# Substitutions in a nanobody against a UbiC transcription regulator-associated domain

The surface this nanobody covers is built mainly from β-strands, where hydrophobic side chains lie among charged ones, with a helix and loops at the margin. It belongs to the target, a UbiC transcription regulator-associated domain-containing protein from Pigmentiphaga sp. NML080357. Every structure and effect on binding described here comes from computation, so each is a plausible estimate and none is a measurement.

Target sequence: MMRRLHSRDGHPYLAARFVLDRELFKQGPPKRFRHEATLPILHELAGKRIAQANQVMTIGSADREMAALLELPLNAPVAHVVRRAIDTSGKLIYVGEGIYRGDSVRLEIALI

Starting nanobody (VHH): EVQLVESGGGLVQAGGSLRLSCVASGIGSSLRVMAWYRQPPGNERDWVATIVQDEPYYADSVKGRFTVSRDNAKNTLYLQMNSLEPEDTATYYCWDILKNIWGQGTLVTVSS

Residues are numbered sequentially along each chain, without an antibody numbering scheme. Each trial modifies the parent, meaning the best design up to that point. CDR1, CDR2 and CDR3 are the binder's variable loops.

## Trial 1: Arg32 to Phe and Leu98 to Ile

In CDR1, Arg32 lies against the target's His80, hydrogen bonds to it and forms a salt bridge with Glu97. In CDR3, Leu98 rests on the same glutamate and makes a backbone hydrogen bond to the target's Arg17.

With both substitutions, the binder is expected to bind much less tightly. No reliable pose emerges. Phenylalanine cannot supply arginine's polar bonds, and isoleucine branches closer to the backbone than leucine, so either change could be responsible.

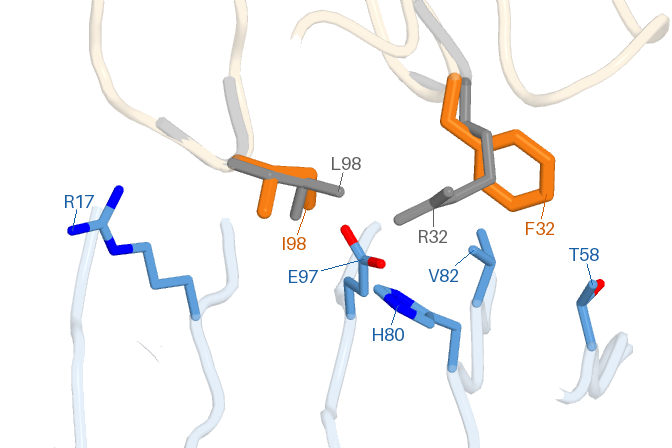
Arg32 to Phe and Leu98 to Ile overlaid on the parent's pose near target Arg17, His80 and Glu97, with old side chains gray, new ones orange and target residues blue. Throughout, dashed lines are the polar contacts of just the one model drawn; a bond that most other predictions lack is treated as absent in the text.

## Trial 2: Val33 to Arg and Leu98 to Phe

The binder's Val33, in CDR1, touches the target's Val95, while Leu98 contacts Arg17 and Glu97.

The pair is predicted to be highly unfavorable for binding, and the binder cannot be placed with confidence. A long, charged residue may suit the hydrophobic Val95 poorly, or a ring at position 98 may crowd its neighbors.

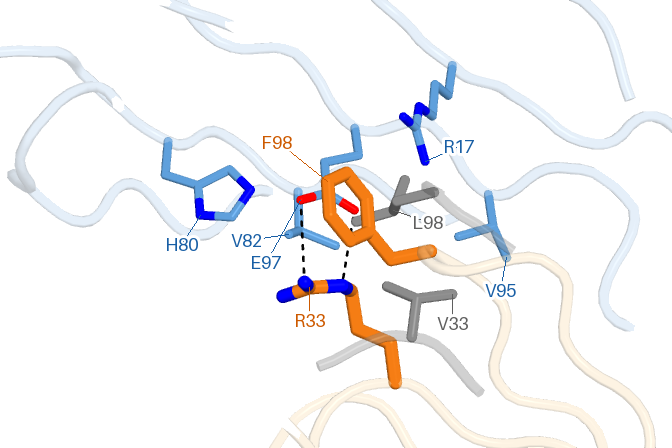
Val33 to Arg and Leu98 to Phe, with target Arg17, Val95 and Glu97.

## Trial 3: Tyr57 to Val and Asn100 to Glu

Tyr57, in CDR2, covers the target's Ile86 and Leu92 and hydrogen bonds to Arg84. Asn100, in CDR3, touches the target's Met1.

There is reason to expect that these substitutions make binding much weaker. The pose becomes uncertain. Valine probably falls short of the surface the ring covers, although the new charge at position 100 may also contribute.

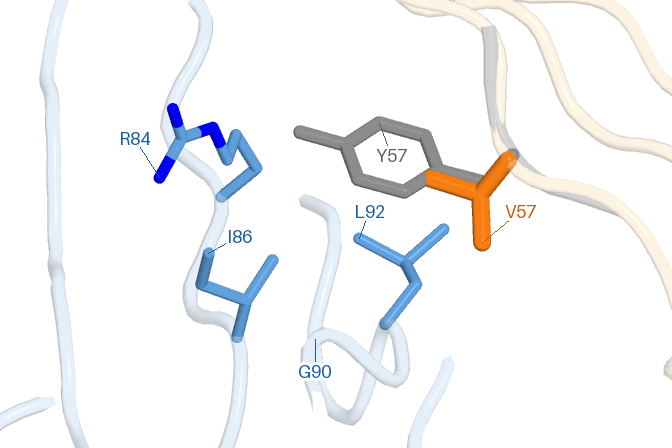
Tyr57 to Val overlaid on the parent's pose, beside target Arg84, Ile86 and Leu92.

## Trial 4: Tyr57 to Leu

Here the tyrosine that meets the target's Arg84, Ile86 and Leu92 is replaced on its own.

The substitution reduces predicted affinity, and no dependable pose is found. Leucine is hydrophobic but lacks both the flat ring and the hydroxyl. Hydrophobic character alone seems insufficient at this position.

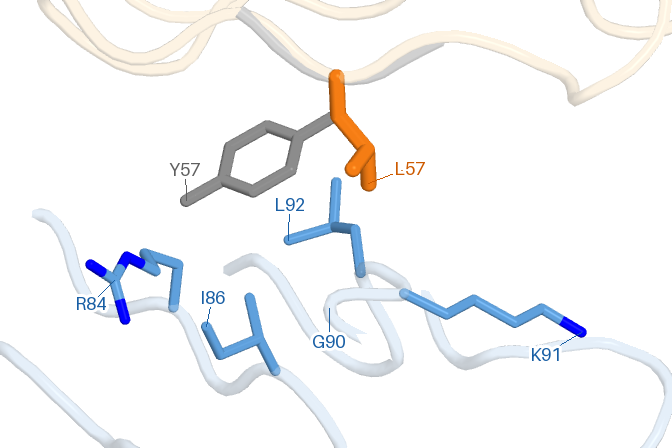
Tyr57 to Leu superposed on the parent's pose, near target Arg84, Ile86 and Leu92.

## Trial 5: Arg32 to Tyr

Tyrosine replaces the arginine that bonds to the target's His80 and Glu97.

For this substitution, the computed verdict is unfavorable, with no settled placement of the binder. Tyrosine can donate a hydrogen bond, but its lone hydroxyl is probably a poor replacement for arginine's charged guanidinium group, which donates in several directions.

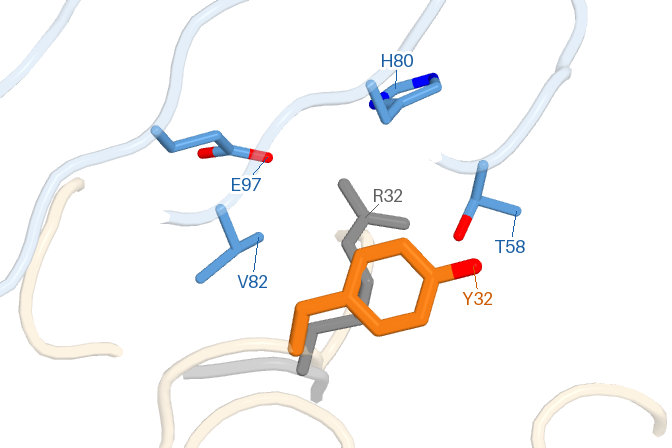
Arg32 to Tyr, with target Thr58, His80, Val82 and Glu97.

## Trial 6: Arg32 to Ala and Tyr57 to Gln

Arg32 engages the target's His80 and Glu97, and Tyr57 engages Arg84, Ile86 and Leu92.

With these substitutions, the binder is expected to bind far less tightly. Its position on the target is unresolved. Alanine removes most of one side chain and glutamine replaces a ring with a polar amide, plausibly weakening both sites at once.

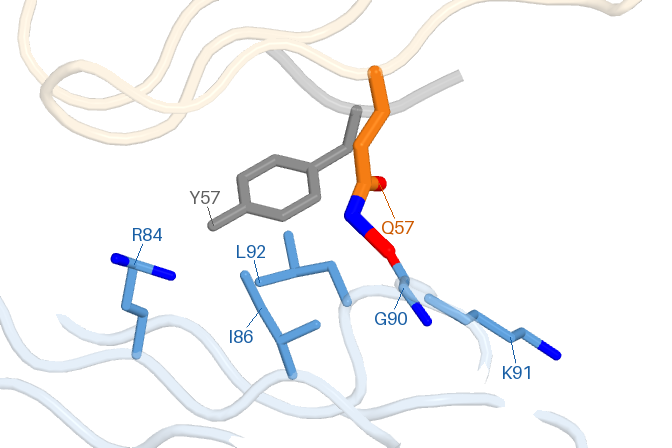
Tyr57 to Gln, with target Arg84, Ile86 and Leu92.

## Trial 7: Tyr57 to Asp and Leu98 to Ile

In the parent, Tyr57 lies over the target's Ile86 and Leu92 next to Arg84, and Leu98 meets Arg17 and Glu97.

The combination is modelled as very unfavorable for binding and yields no trustworthy pose. Aspartate might attract Arg84, but it also brings a charge to a hydrophobic patch. Its effect cannot be separated from that of isoleucine.

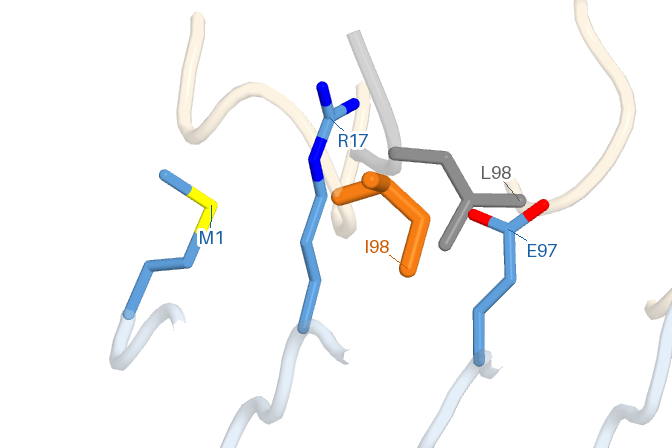
Leu98 to Ile, with target Met1, Arg17 and Glu97.

## Trial 8: Val52 to Asp

Val52, in CDR2, sits against the target's Arg84 and Val95.

There is reason to expect that aspartate makes binding much weaker. No convincing complex is obtained. Burying a carboxylate means stripping away its water, and the nearby arginine apparently does not repay that cost.

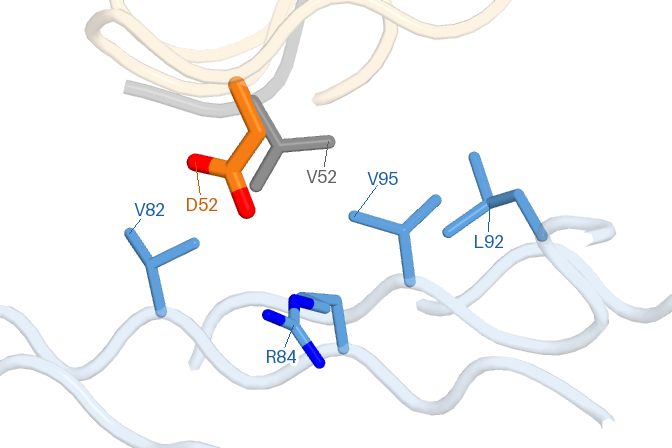
Val52 to Asp overlaid on the parent's pose, among target Val82, Arg84, Leu92 and Val95.

## Trial 9: Tyr57 to Asp and Lys99 to Asn

Tyr57 contacts the target's Arg84, Ile86 and Leu92. Lys99, in CDR3, forms salt bridges with the target's Asp63 and Glu65.

Together the substitutions sharply reduce predicted affinity and leave the pose in doubt. The ring is gone, and neutral asparagine cannot form salt bridges. Either loss could explain the result.

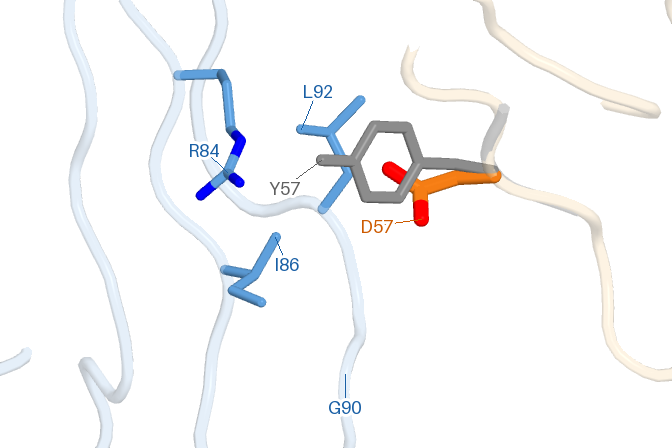
Tyr57 to Asp superposed on the parent's pose, beside target Arg84, Ile86 and Leu92.

## Trial 10: Ser30 to Arg and Gln53 to Asp

Ser30, in CDR1, makes no consistent contact with the target. Gln53, in CDR2, leans on the target's Val82.

For this pair, the computed verdict is favorable, and the variant becomes the parent. Arg30 only grazes the target's His80, as Asp53 does Val56. The binder shifts, however, so that its Arg32 hydrogen bonds to the backbone of His80 and its Val52 leaves Val95. The benefit may come from this repositioning, and neither substitution can be credited alone.

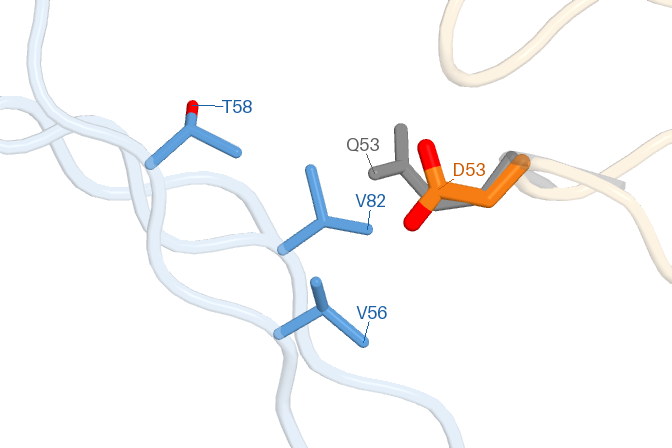
Gln53 to Asp, with target Val56, Thr58 and Val82.

## Trial 11: Asp53 to Glu

Asp53 lightly touches the target's Val56. Glutamate has the same charge and is longer by a methylene group.

With Glu53, the binder is expected to bind less tightly, so aspartate stays. Glutamate brushes Val56 and Val82, the binder's Val52 returns to Val95, and Tyr57 leans against Arg84. But Arg32 loses its bond to the His80 backbone. The shorter side chain may permit that bond, which seems worth more than the added packing.

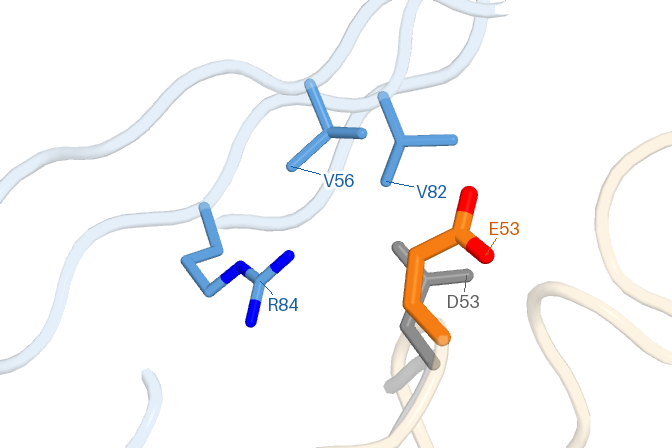
Asp53 to Glu, with target Val56, Val82 and Arg84.

## Trial 12: Gly28 to Ser

The binder's Gly28, in CDR1, makes glancing contact with the target's Asp63.

Serine is predicted to be favorable for binding and is carried forward. Its own contact with Asp63 is just as faint, so local contacts do not explain the gain. Elsewhere, the binder's Arg32 now packs against Val56, Val52 against Val95, and Ile97 against the target's Glu97. Serine is less flexible than glycine and may steady the loop.

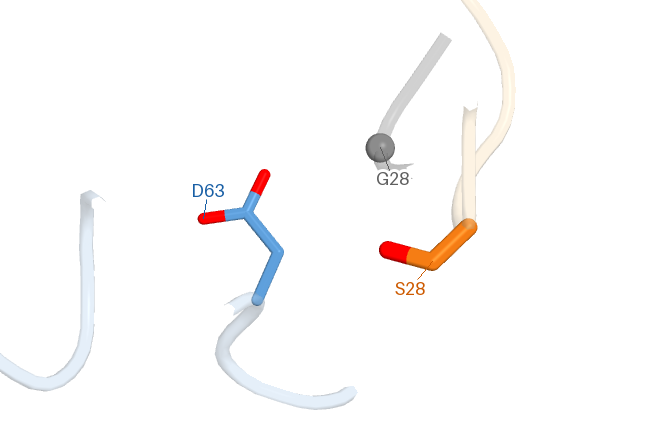
Gly28 to Ser, beside target Asp63.

## Trial 13: Arg32 to Lys

Arg32 now hydrogen bonds to the target's Thr58 and to the backbone of Val56 and His80, while lying against Val56, His80 and Val82.

There is reason to expect that lysine makes binding much weaker. It retains the Thr58 bond and packs against His80 and Val82, but loses both backbone bonds. Although Tyr57 gains packing against Arg84, the binder's Val52, Ile97 and Leu98 lose contact with Val95, Glu97 and Met66, respectively. Positive charge is apparently not enough, and the site seems to need the spread of donors in a guanidinium group.

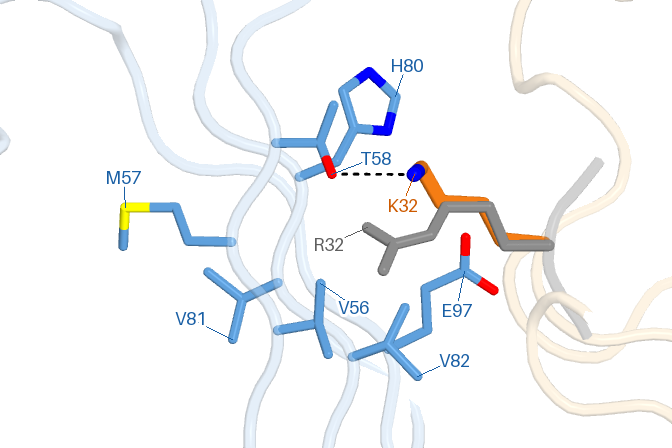
Arg32 to Lys, with target Val56, Thr58, His80 and Val82.

## Trial 14: Ser28 to Leu and Tyr57 to Asn

Ser28 skims the target's Asp63, and Tyr57 still meets Arg84, Ile86 and Leu92.

These substitutions greatly reduce predicted affinity, and no reliable pose remains. The result fits the earlier removals of the ring at position 57, though a bulky leucine in CDR1 may add to the loss.

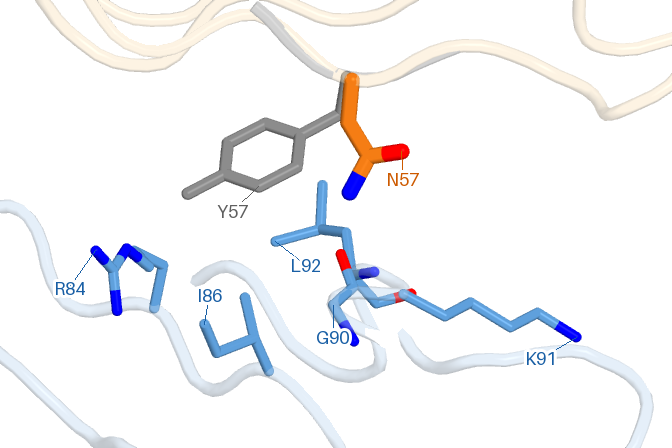
Tyr57 to Asn overlaid on the parent's pose, near target Arg84, Ile86 and Leu92.

## Trial 15: Ile97 to Phe

The binder's Ile97, in CDR3, rests on the target's Arg17, Phe18, Val19 and Glu97.

For phenylalanine, the computed verdict is favorable, and this variant becomes the parent. Phe97 keeps those contacts, reaches Val95 and makes a backbone hydrogen bond to Arg17. The binder's framework also gains contacts: Tyr37 with the target's Gly28, Trp47 with Phe25, and Trp102 with Pro29. Meanwhile its Val52 leaves Val95 and its Trp95 leaves Val19. The larger ring probably fills the space over the strands better and helps seat the framework.

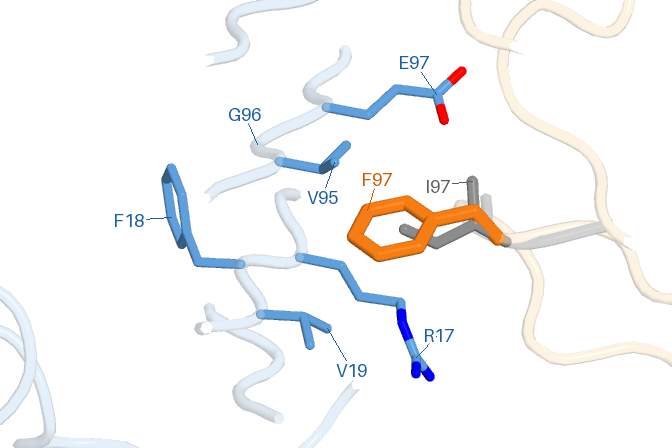
Ile97 to Phe, with target Arg17, Phe18, Val19, Val95 and Glu97.

## Trial 16: Arg32 to Phe

Arg32, bonded to the target's Thr58 and the backbone of Val56 and His80, is exchanged for phenylalanine, this time alone.

With Phe32, the binder is expected to bind less tightly, so arginine stays. The ring lies against Thr58, His80 and Val82 but makes no hydrogen bonds, and the binder's Val33 loses contact with Val82. As the tyrosine and lysine variants also suggest, packing seems unable to replace arginine's bonding pattern.

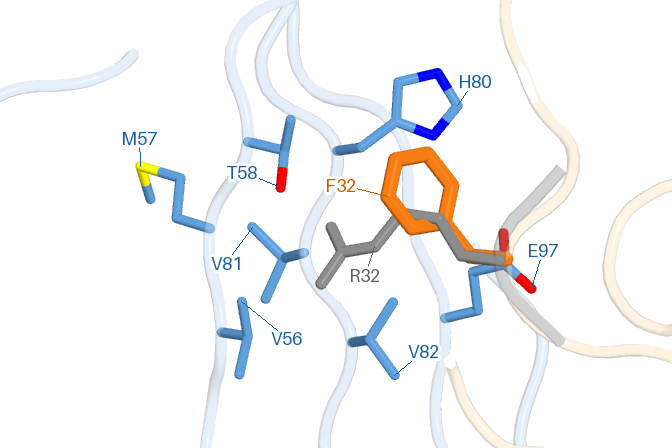
Arg32 to Phe, with target Val56, Thr58, His80 and Val82.

## Trial 17: Phe97 to Tyr and Leu98 to Ile

Phe97 contacts the target's Arg17, Phe18, Val19, Val95 and Glu97. Leu98 now lies against the target's Met66, Glu97 and Ile99.

The pair is predicted to be strongly unfavorable for binding, with no credible pose. The added hydroxyl may be buried without a partner, or isoleucine may fit poorly. Every variant containing Ile98 fares badly, but each also carries another substitution.

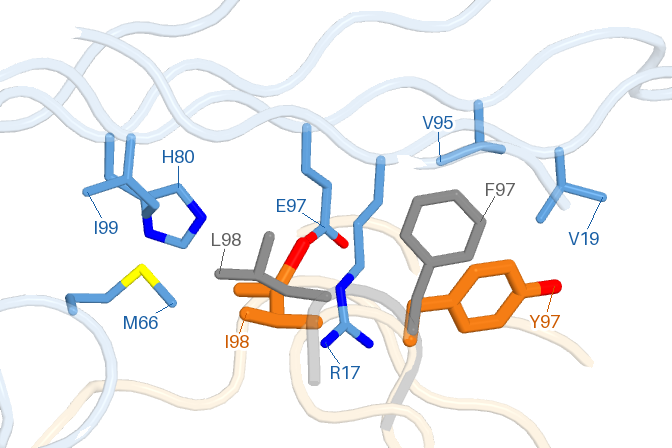
Phe97 to Tyr and Leu98 to Ile, with target Arg17, Val19, Met66, Val95 and Glu97.

## Trial 18: Tyr57 to Phe

Tyr57 hydrogen bonds to the target's Arg84 and covers Ile86 and Leu92. Phenylalanine lacks only its hydroxyl.

There is reason to expect that this substitution leaves binding about the same, and the parent is retained. Phe57 gives up the hydrogen bond but still covers Ile86 and Leu92. Set beside the leucine result, this suggests that the ring matters more than the hydroxyl.

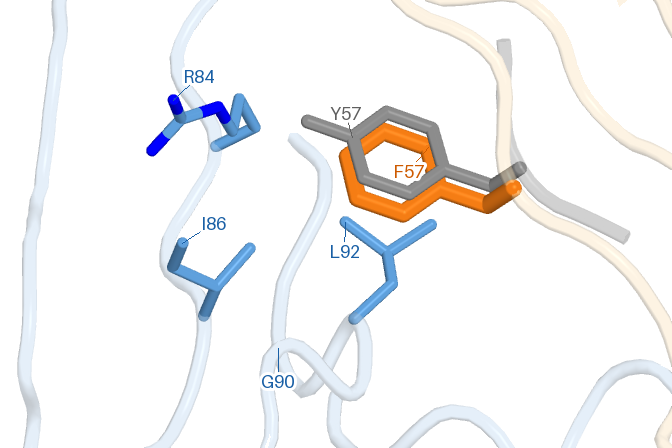
Tyr57 to Phe, with target Arg84, Ile86 and Leu92.

## The resulting design

The best design carries Gly28 to Ser, Ser30 to Arg, Gln53 to Asp and Ile97 to Phe. It is predicted to bind far better than the starting nanobody, and its interface is modelled with confidence.

Final sequence: EVQLVESGGGLVQAGGSLRLSCVASGISSRLRVMAWYRQPPGNERDWVATIVDDEPYYADSVKGRFTVSRDNAKNTLYLQMNSLEPEDTATYYCWDFLKNIWGQGTLVTVSS

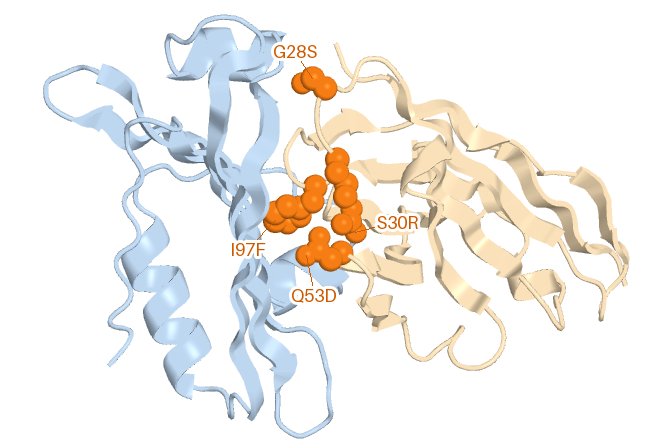
The whole final complex, with the target pale blue, the binder pale orange and side chains that differ from the start as orange spheres.

## What this target wants from a binder

The predictions favor arginine at binder position 32, where it bonds to the target's Thr58 and the backbone of Val56 and His80. They favor an aromatic ring at position 57, either tyrosine or phenylalanine, over Ile86 and Leu92. At position 97 they prefer phenylalanine to isoleucine, spanning the target's Arg17, Val19 and Val95. Serine is preferred to glycine at position 28, and aspartate to glutamate at position 53, in a design that also carries Arg30.

Other modelled contacts surround these positions, though their individual worth is untested. The binder's Val33 and Leu98 provide hydrophobic packing, and its Glu1, Glu55 and Lys99 pair with the target's Arg64, Arg84 and Asp63/Glu65, respectively. Framework residues Tyr37, Arg45, Trp47 and Trp102 meet the target between Leu24 and Pro29.

The predictions argue against replacing Arg32, even with lysine, against non-aromatic residues at position 57, and against aspartate in place of Val52. Changes to Leu98 and tyrosine at position 97 also call for caution, although they appear only alongside other substitutions.